Scientist: The target is a GNAT family acetyltransferase from Symmachiella: MKLISPNTAYIESYRSALAEFEQSGISGFWYSFGAIDDPEEYVRSIAHYTHRSGASGGAVPASVYWLVDGGEFIGHTSLRHELNPALEQHGGHIGYAIRPSKHRQGYGRAILEFALPIAHSLGIPRALVTCAAGNTASRKIIEKCGGEFLDEVDWQGTTVLRFWVETSQ

The starting binder is a nanobody: EVQLVESGGGLVQPGGSLRLSCAASGFDYDDIVESWVRQAPGKGLEWVSYIFVMTGITNYADSVKGRFTISRDNSKNTLYLQMNSLRAEDTASYYCARKDIFSPDLAVWGQGTLVTVSS

The two are predicted to dock like this:
């Protein structure tokens, strides 16, 4: 398994993963696997972007990677090259999600472990990584990757746990 | 503090139009899917439309396709739903919601705005 830049070789597996996200509970509204008309344009548009945070934040660059294994799209991660005020509270340097059918198979730990060297190469010696307090699976992943608890913050009525993770491990 | 505030609901005759707004404060960035979801009296939640902010990709439920248009004003951090050719079955409370695709356990919902389509 490996992290790659978004790539049309995996676009059909990615479309299937979007269907899984869409069907995976109350908040399954956000993907349409029928909405990708031009796969080359799509992967280009999502690979690198300027992450904006409303009135409270400046623009920061971000890079997206796909975790792939055995010809399948497994999950995705966003690496924010810097933090703005919104990212300090919630998104952090590294956010990630694993397709629902691949949960509890070590991929959450793997995607974070692969992202850390990339963050290091971007000049980030410690990455801020966050999870909701009730998300025990994410908390365990962060801790297994060497995450050191920083604090709790209240974000939109949700308690968010913040961790520092060394990128040169 | 982050809030999603819907507005633009009201009473309208069949065949009429309304434009719903969802203004967000304190939470605006490109890693999100924004959605409209509705709940008719005595019924469950029905998704209506979404926009993936990073790409501009949109989609619609079959029941509203061709009549409703989702859009976004990035400079105002505001989501819109243009509803045309309204029917009695469109009567519902309309909610906006946001979800970060790289932190899917965190979502924000608005309080809702009521749309009544009646003669």
């Amino acid at each position: 398994m490996k992290l790659i830049s978004p790539n049309t070789a995996y676009i059909e597996s990615y479309r299937s993963a979007l269907a899984e996200f869409e069907q995976s509970g109350i908040s399954g509204f956000w993907y349409s696997f029928g909405a990708i008309d031009d796969p080359e344009e799509y992967v280009r548009s999502i690979a690198h972007y300027t992450h904006r945070s409303g009135a409270s934040g400046g623009a920061v660059p971000a890079s997206v990677y796909w975790l792939v294994d055995g010809g399948e799209f497994i999950g995705h991660t966003s690496l924010r090259h810097e933090l703005n005020p919104a990212l300090e509270q919630h998104g952090g340097h590294i956010g990630y999600a694993i397709r629902p059918s691949k949960h509890r198979q070590g991929y959450g730990r793997a995607i974070l472990e692969f992202a850390l060297p990339i963050a290091h190469s971007l000049g980030i010696p410690r990455a801020l990584v966050t999870c909701a307090a009730g998300n025990t699976a994410s908390r365990k992943i962060i801790e297994k990757c060497g995450g050191e608890f920083l604090d709790e913050v209240d974000w939109q009525g949700t308690t968010v746990l913040r961790f520092w993770v060394e990128t040169s491990q | 503090e982050v809030q999603l505030v819907e507005s633009g609901g009201g009473l309208v005759q069949p065949g009429g139009s309304l434009r719903l707004s969802c203004a967000a404060s304190g939470f605006d960035y490109d890693d999100i899917v924004e959605s409209w979801v509705r709940q008719a009296p005595g019924k469950g939640l029905e998704w209506v439309s979404y926009i993936f902010v990073m790409t501009g990709i949109t989609n619609y439920a079959d029941s509203v396709k061709g009549r409703f248009t989702i859009s976004r004003d990035n400079s105002k951090n505001t989501l819109y739903l243009q509803m045309n050719s309204l029917r009695a079955e469109d009567t519902a409370s309309y909610y906006c919601a946001r979800k970060d695709i790289f932190s899917p356990d965190l979502a924000v919902w608005g309080q809702g705005t009521l749309v009544t389509v009646s003669s």

Each chain is numbered sequentially, without an antibody scheme. What is the site like?

Colleague: It includes an aromatic-rich target loop around Trp30, a helix bearing Tyr42 and Ile46, and strands carrying His76, Arg80 and Tyr96. All structures and effects here are computed predictions, which real binding may not follow. The best design so far serves as the template for each mutant.

Scientist: Binder Ile57 in CDR2 rests on target Ala35 and Tyr42, and Lys99 in CDR3 on target Trp30. Do I57F and K99Q hurt or help?

Colleague: Neither; predicted binding is about the same, so the template stays. Phe57 meets target Glu41 and Tyr42, while Gln99 only grazes the Trp30 loop. The pose shifts, and contacts gained and lost may cancel.

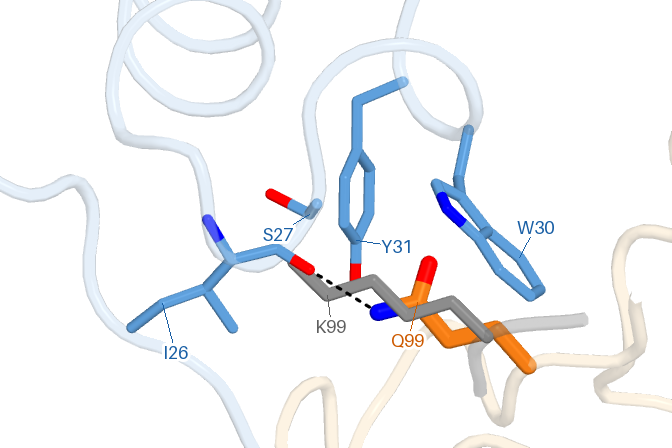
K99Q near target Ile26, Ser27, Trp30 and Tyr31, with the old side chain gray, the new one orange and target residues blue. Here and below, any dashes link polar atoms that lie close in one sampled model; some don't hold up in repeat predictions, and the text doesn't count them.

Scientist: Binder Ser35 in CDR1 has no steady contact. Phe102 in CDR3 lies against target Val64, His76 to Ser78 and Gly95, and pairs backbones with Tyr96. Do S35A and F102Y tighten or loosen the modelled complex?

Colleague: They loosen it greatly, leaving no reliable pose. The snug site around Phe102 may lack room for a hydroxyl, though S35A could contribute.

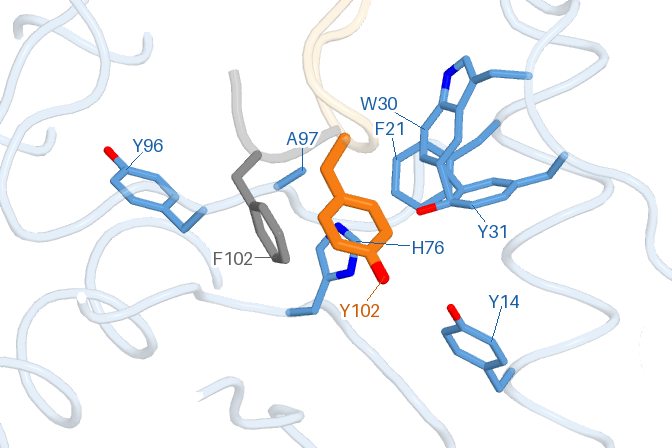
F102Y laid onto the template's pose, near target Trp30, His76 and Tyr96.

Scientist: Next come Y50F, I57T, D105Y and V108W. Binder Tyr50 in CDR2 lies on target Tyr31 and hydrogen-bonds to Ser32's backbone, and Ile57 contacts target Tyr42. In CDR3, Asp105 hydrogen-bonds to target Ala132 and Asn135, and Val108 brushes target Gln156. Keep or drop?

Colleague: Drop it; predicted binding suffers badly, with no dependable pose. Lost hydrogen bonds and added CDR3 bulk are both plausible causes.

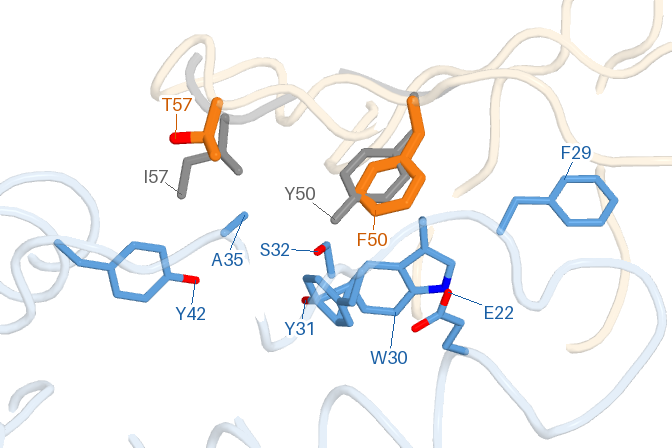
Y50F and I57T laid onto the template's pose, near target Tyr31, Ser32 and Tyr42.

Scientist: Do S35I, Y50R, P104I and D105I cost us anything? They replace the binder's noncontacting Ser35, its hydrogen-bonding Tyr50 and Asp105, and Pro104, which sits on target Ala97.

Colleague: Yes, much predicted binding is lost, and the pose is again uncertain. Isoleucine cannot supply Asp105's side-chain hydrogen bonding, but any of the four could be responsible.

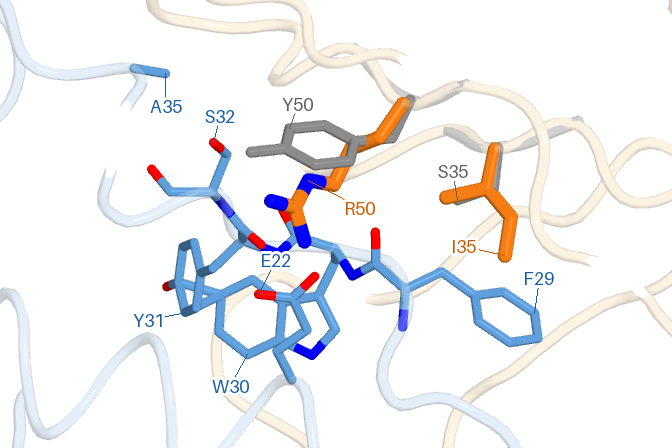
Y50R and S35I laid onto the template's pose, near target Phe29, Tyr31 and Ser32.

Scientist: Binder Thr55 skims the target's Tyr42 helix, and Ile101 packs against target His76 and bonds to it through the backbone. Which way does binding move with T55M and I101L?

Colleague: Downward, in the prediction. Met55 reaches target Tyr42, and Leu101 keeps the backbone bond while meeting target Phe33. However, binder Tyr29 and Trp47 lose packing, so the longer methionine may disturb the fit.

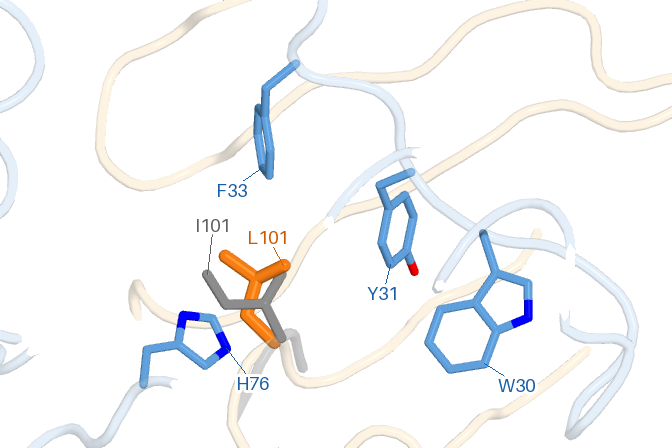
I101L near target Trp30, Phe33 and His76.

Scientist: Now pair K99Q with I101L, replacing the binder residues against target Trp30 and His76. Does that hurt or help?

Colleague: It helps predicted binding, and this becomes the template. Leu101 again meets target Phe33, and Gln99 lightly touches target Phe29 and Tyr31. The pose shifts, adding backbone bonds to target Asn84 and Gln156. Removing a charge beside aromatic rings may suit the repacking, but neither substitution helped with its earlier partner, so neither earns sole credit.

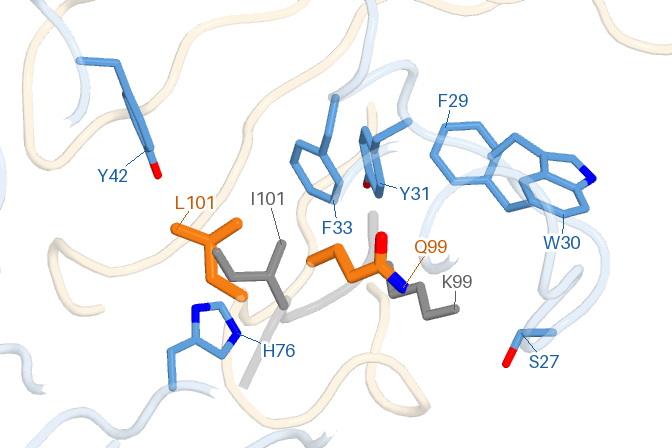
K99Q and I101L near target Phe29, Tyr31, Phe33 and His76.

Scientist: Binder Thr55 now rests on target Tyr42 and Ser45, while Gly56, Ser103 and Ala107 have no steady contacts. Do T55V, G56N, S103N and A107P tighten or loosen the complex?

Colleague: They tighten the modelled complex, and all four join the template. Val55 lies against target Ser45 and Ile46, and Asn103 hydrogen-bonds to target Arg80. Pro107 grazes target Ser27 and Trp155, while Asn56 stays free. Nonpolar packing, the new bond and a stiffer CDR3 could each contribute, even as binder Tyr50 loses its bond to target Ser32.

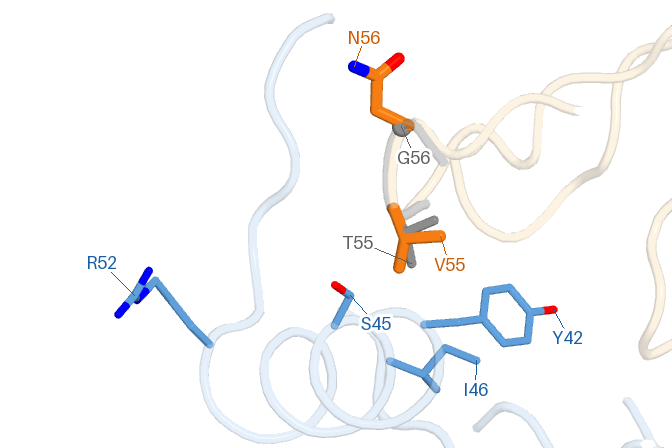
T55V and G56N near target Tyr42, Ser45, Ile46 and Arg52.

Scientist: Binder Pro104 sits on target Ser27 and Ala97, and Pro107 just reaches target Trp155. Would you keep P104L with P107R?

Colleague: Either way; predicted binding hardly shifts, so the template stands. Leu104 reaches target Phe21, and Arg107 lies along target Ile26 and Phe29, with a backbone bond to Trp155. The binder's N-terminus lets go of target Gln156, perhaps offsetting those gains.

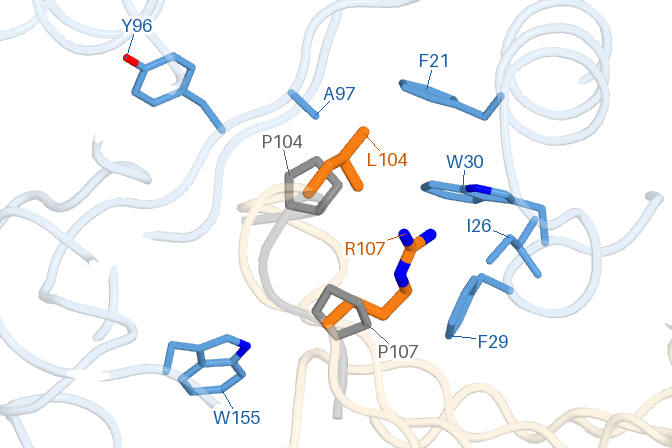
P104L and P107R near target Phe21, Ile26, Phe29 and Trp155.

Scientist: Binder Asp28 has a backbone bond to target Asn84, and Tyr29 packs against target Ala86 and Leu87 and bonds to His90. Met54 touches target Tyr49 and Val64, and Asn103 bonds to target Arg80. Is there a cost to D28S, Y29M, M54F and N103F?

Colleague: Yes, a large predicted loss. Ser28 makes only glancing contact, and Met29 none that lasts. Phe54 moves to target Ala59, and Phe103 to target His90 and Cys131. That greasy packing probably cannot replace the lost hydrogen bonds and tyrosine ring.

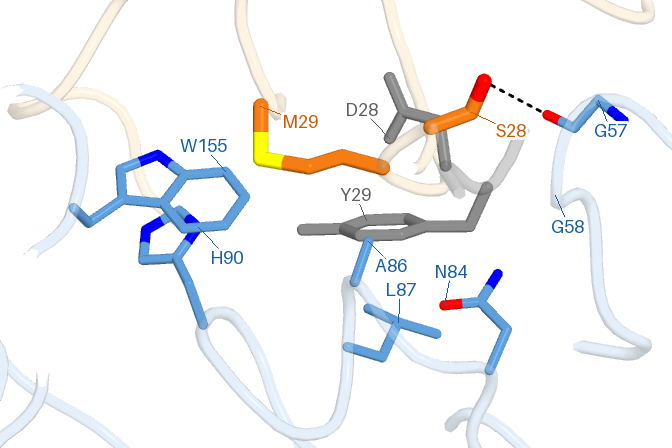
Y29M and D28S near target Asn84, Ala86, Leu87 and His90.

Scientist: Binder Val33 brushes target Phe29, and Tyr50 lies on target Tyr31. Which direction does binding take with V33K and Y50R?

Colleague: Sharply downward, the model predicts. Lys33 packs against target Trp30 and bonds to its backbone, but Arg50 only skims target Phe33 through Ile36. Two new positive charges and one ring fewer probably suit this aromatic loop poorly.

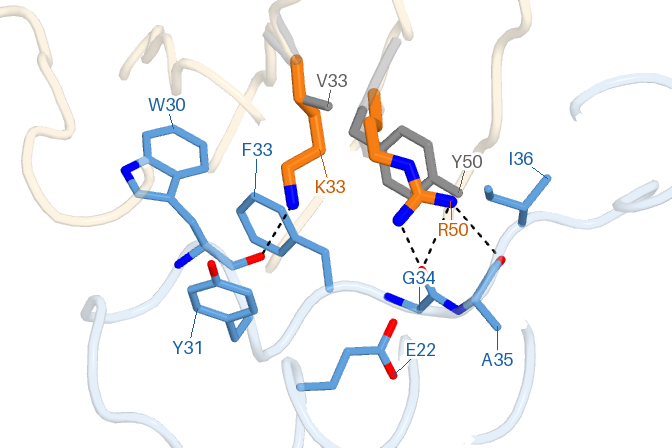
Y50R and V33K near target Trp30, Tyr31 and Phe33.

Scientist: Do F27Y, S35R, I57L and P104I hurt or help? In order, the old residues touch target Pro85, Phe29, Tyr42, and Ser27 with Ala97.

Colleague: They hurt predicted binding severely. Tyr27 and Leu57 keep the same partners, Arg35 moves to target Tyr31, and Ile104 to target Phe21. Binder Glu1 loses target Gln156. Arginine may crowd the aromatic loop, but the contacts don't explain so large a drop.

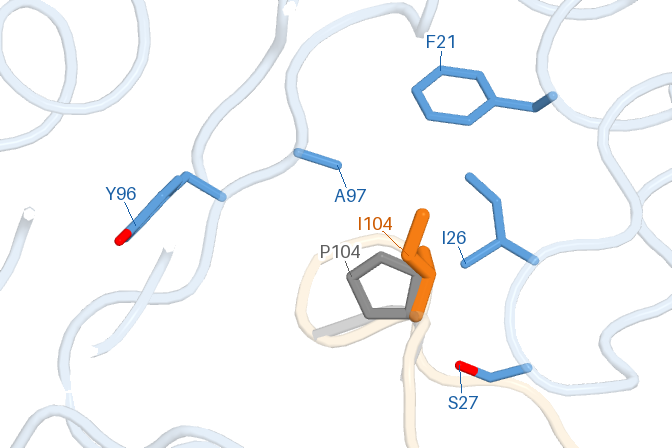
P104I near target Phe21, Ser27 and Ala97.

Scientist: Binder Asp31 bonds to target Ser78 and forms a salt bridge with Arg80, and Phe52 lies on target Tyr42 and Ile46. Gln99 now bonds to target Ser27's backbone, and Asp105 to target Ala132 and Asn135. Do D31T, F52Q, Q99R and D105G tighten or loosen things?

Colleague: They loosen the modelled complex drastically, and no trustworthy pose emerges. Losing two bonded carboxylates and an aromatic contact together is probably too much.

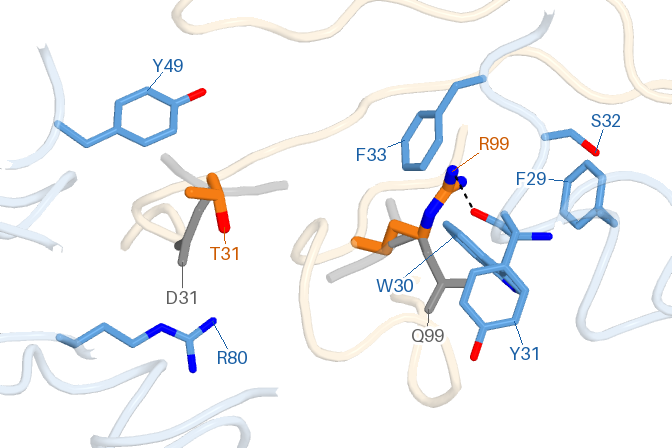
Q99R and D31T near target Phe29, Trp30 and Arg80.

Scientist: In CDR1, binder Phe27 rests on target Pro85, and Asp30 on target Ala55 and Ala59. Keep F27N with D30F, or drop it?

Colleague: Drop it; predicted binding suffers. Asn27 finds no steady partner, and Phe30 turns to target Leu87. Bonds to target His90 and Gln156 also go, suggesting that moving the ring unsettles this edge of the interface.

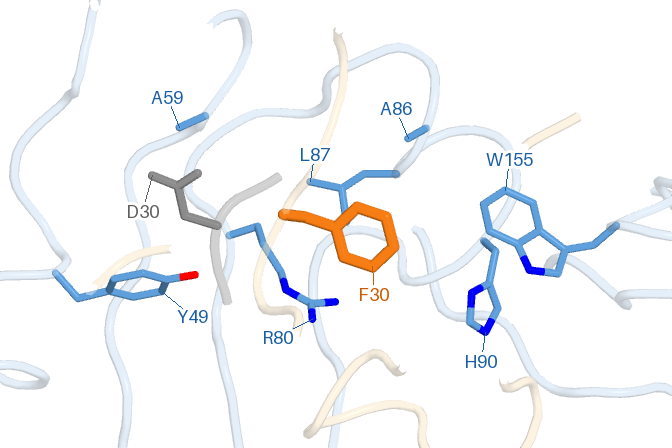
D30F near target Ala59, Leu87 and His90.

Scientist: Binder Gln99 bonds to target Ser27 and touches Phe29, and Phe102 nestles against the target strands around His76 and Gly95. Do Q99L and F102A cost anything?

Colleague: Yes, predicted binding falls steeply. The pose shifts, Leu99 meets target Phe33, and Ala102 has just a backbone bond to target Ser78. A methyl probably cannot fill the ring's space, though Gln99's bond is lost too.

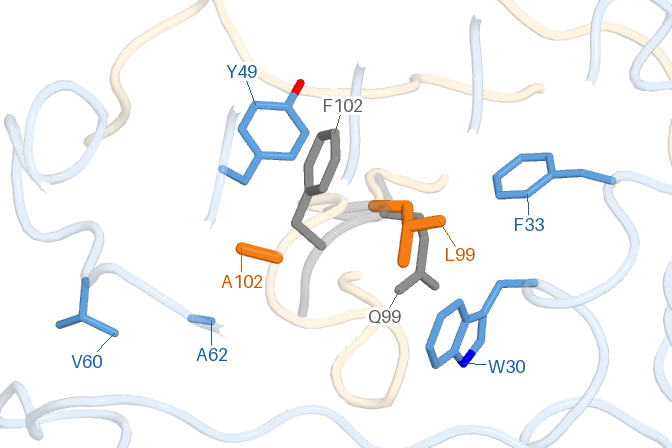
F102A and Q99L, with the old binder laid onto the new pose, near target Trp30, Phe33 and Tyr49.

Scientist: Binder Val55 contacts target Ser45 and Ile46, and Pro107 grazes target Ser27 and Trp155. Which way do V55T and P107G move binding?

Colleague: Downward; predicted binding deteriorates. Thr55 trades target Ile46 for Tyr42, Gly107 makes only faint contact, and binder Arg98 loses its bond to target His90. Valine may suit the helix better, or glycine may slacken CDR3.

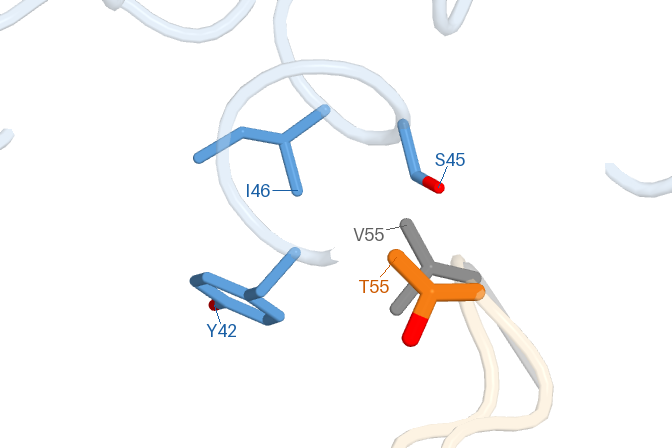
V55T near target Tyr42, Ser45 and Ile46.

Scientist: Binder Phe27 lies on target Pro85, and Tyr50 on target Tyr31. Do F27G and Y50E hurt or help?

Colleague: They greatly hurt predicted binding. Gly27 has no steady contact, Glu50 only brushes target Ser32 and Phe33, and binder Tyr29 slips off target Ala86 and Leu87. Removing both rings probably weakens two separate patches.

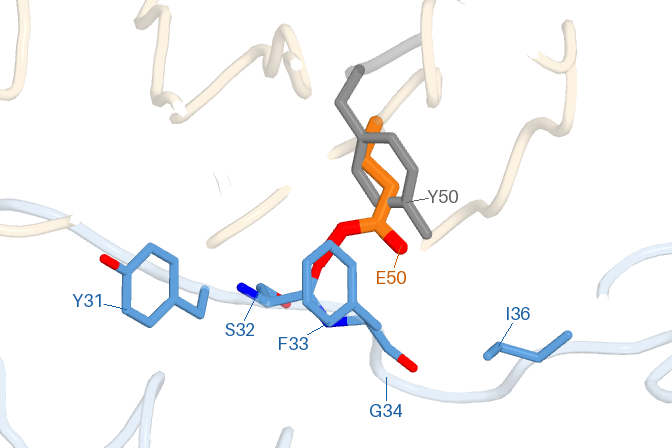
Y50E near target Tyr31, Ser32 and Phe33.

Scientist: Which design comes out best?

Colleague: The one carrying T55V, G56N, K99Q, I101L, S103N and A107P. It is predicted to bind far better than the start, with moderate confidence in its interface. Its sequence is: EVQLVESGGGLVQPGGSLRLSCAASGFDYDDIVESWVRQAPGKGLEWVSYIFVMVNITNYADSVKGRFTISRDNSKNTLYLQMNSLRAEDTASYYCARQDLFNPDLPVWGQGTLVTVSS

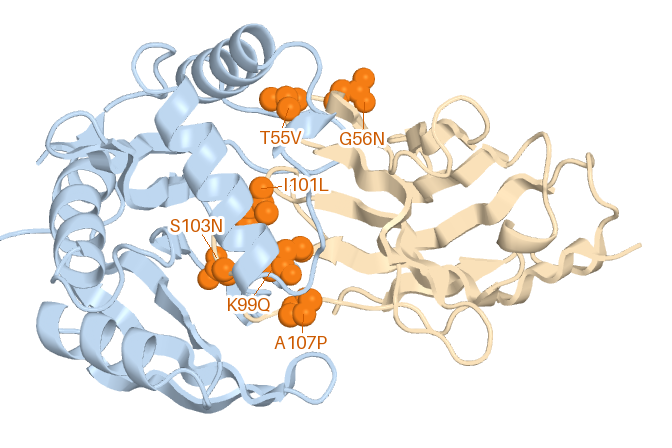
The final complex, with the target pale blue, the binder pale orange and side chains that differ from the start as orange spheres.

Scientist: What does this target want from a binder?

Colleague: The predictions favor binder Phe102 against the target strands, and rings at binder positions 27, 29, 50 and 52, facing target Pro85, Leu87, Tyr31 and Tyr42. They favor a small nonpolar residue at binder position 55, beside target Ile46, and neutral Gln99 paired with Leu101 by the target's aromatic loop. Among polar contacts, they favor binder Asp31, Asp100 and Asn103 around target Arg80, and binder Asp105 at target Ala132 and Asn135.

Substitutions always came in groups, so each preference is an inference. Still, the predictions argue against resizing binder Phe102, replacing Tyr50 or Asp105, stripping rings from CDR1, or putting large or charged residues at binder positions 33 and 35.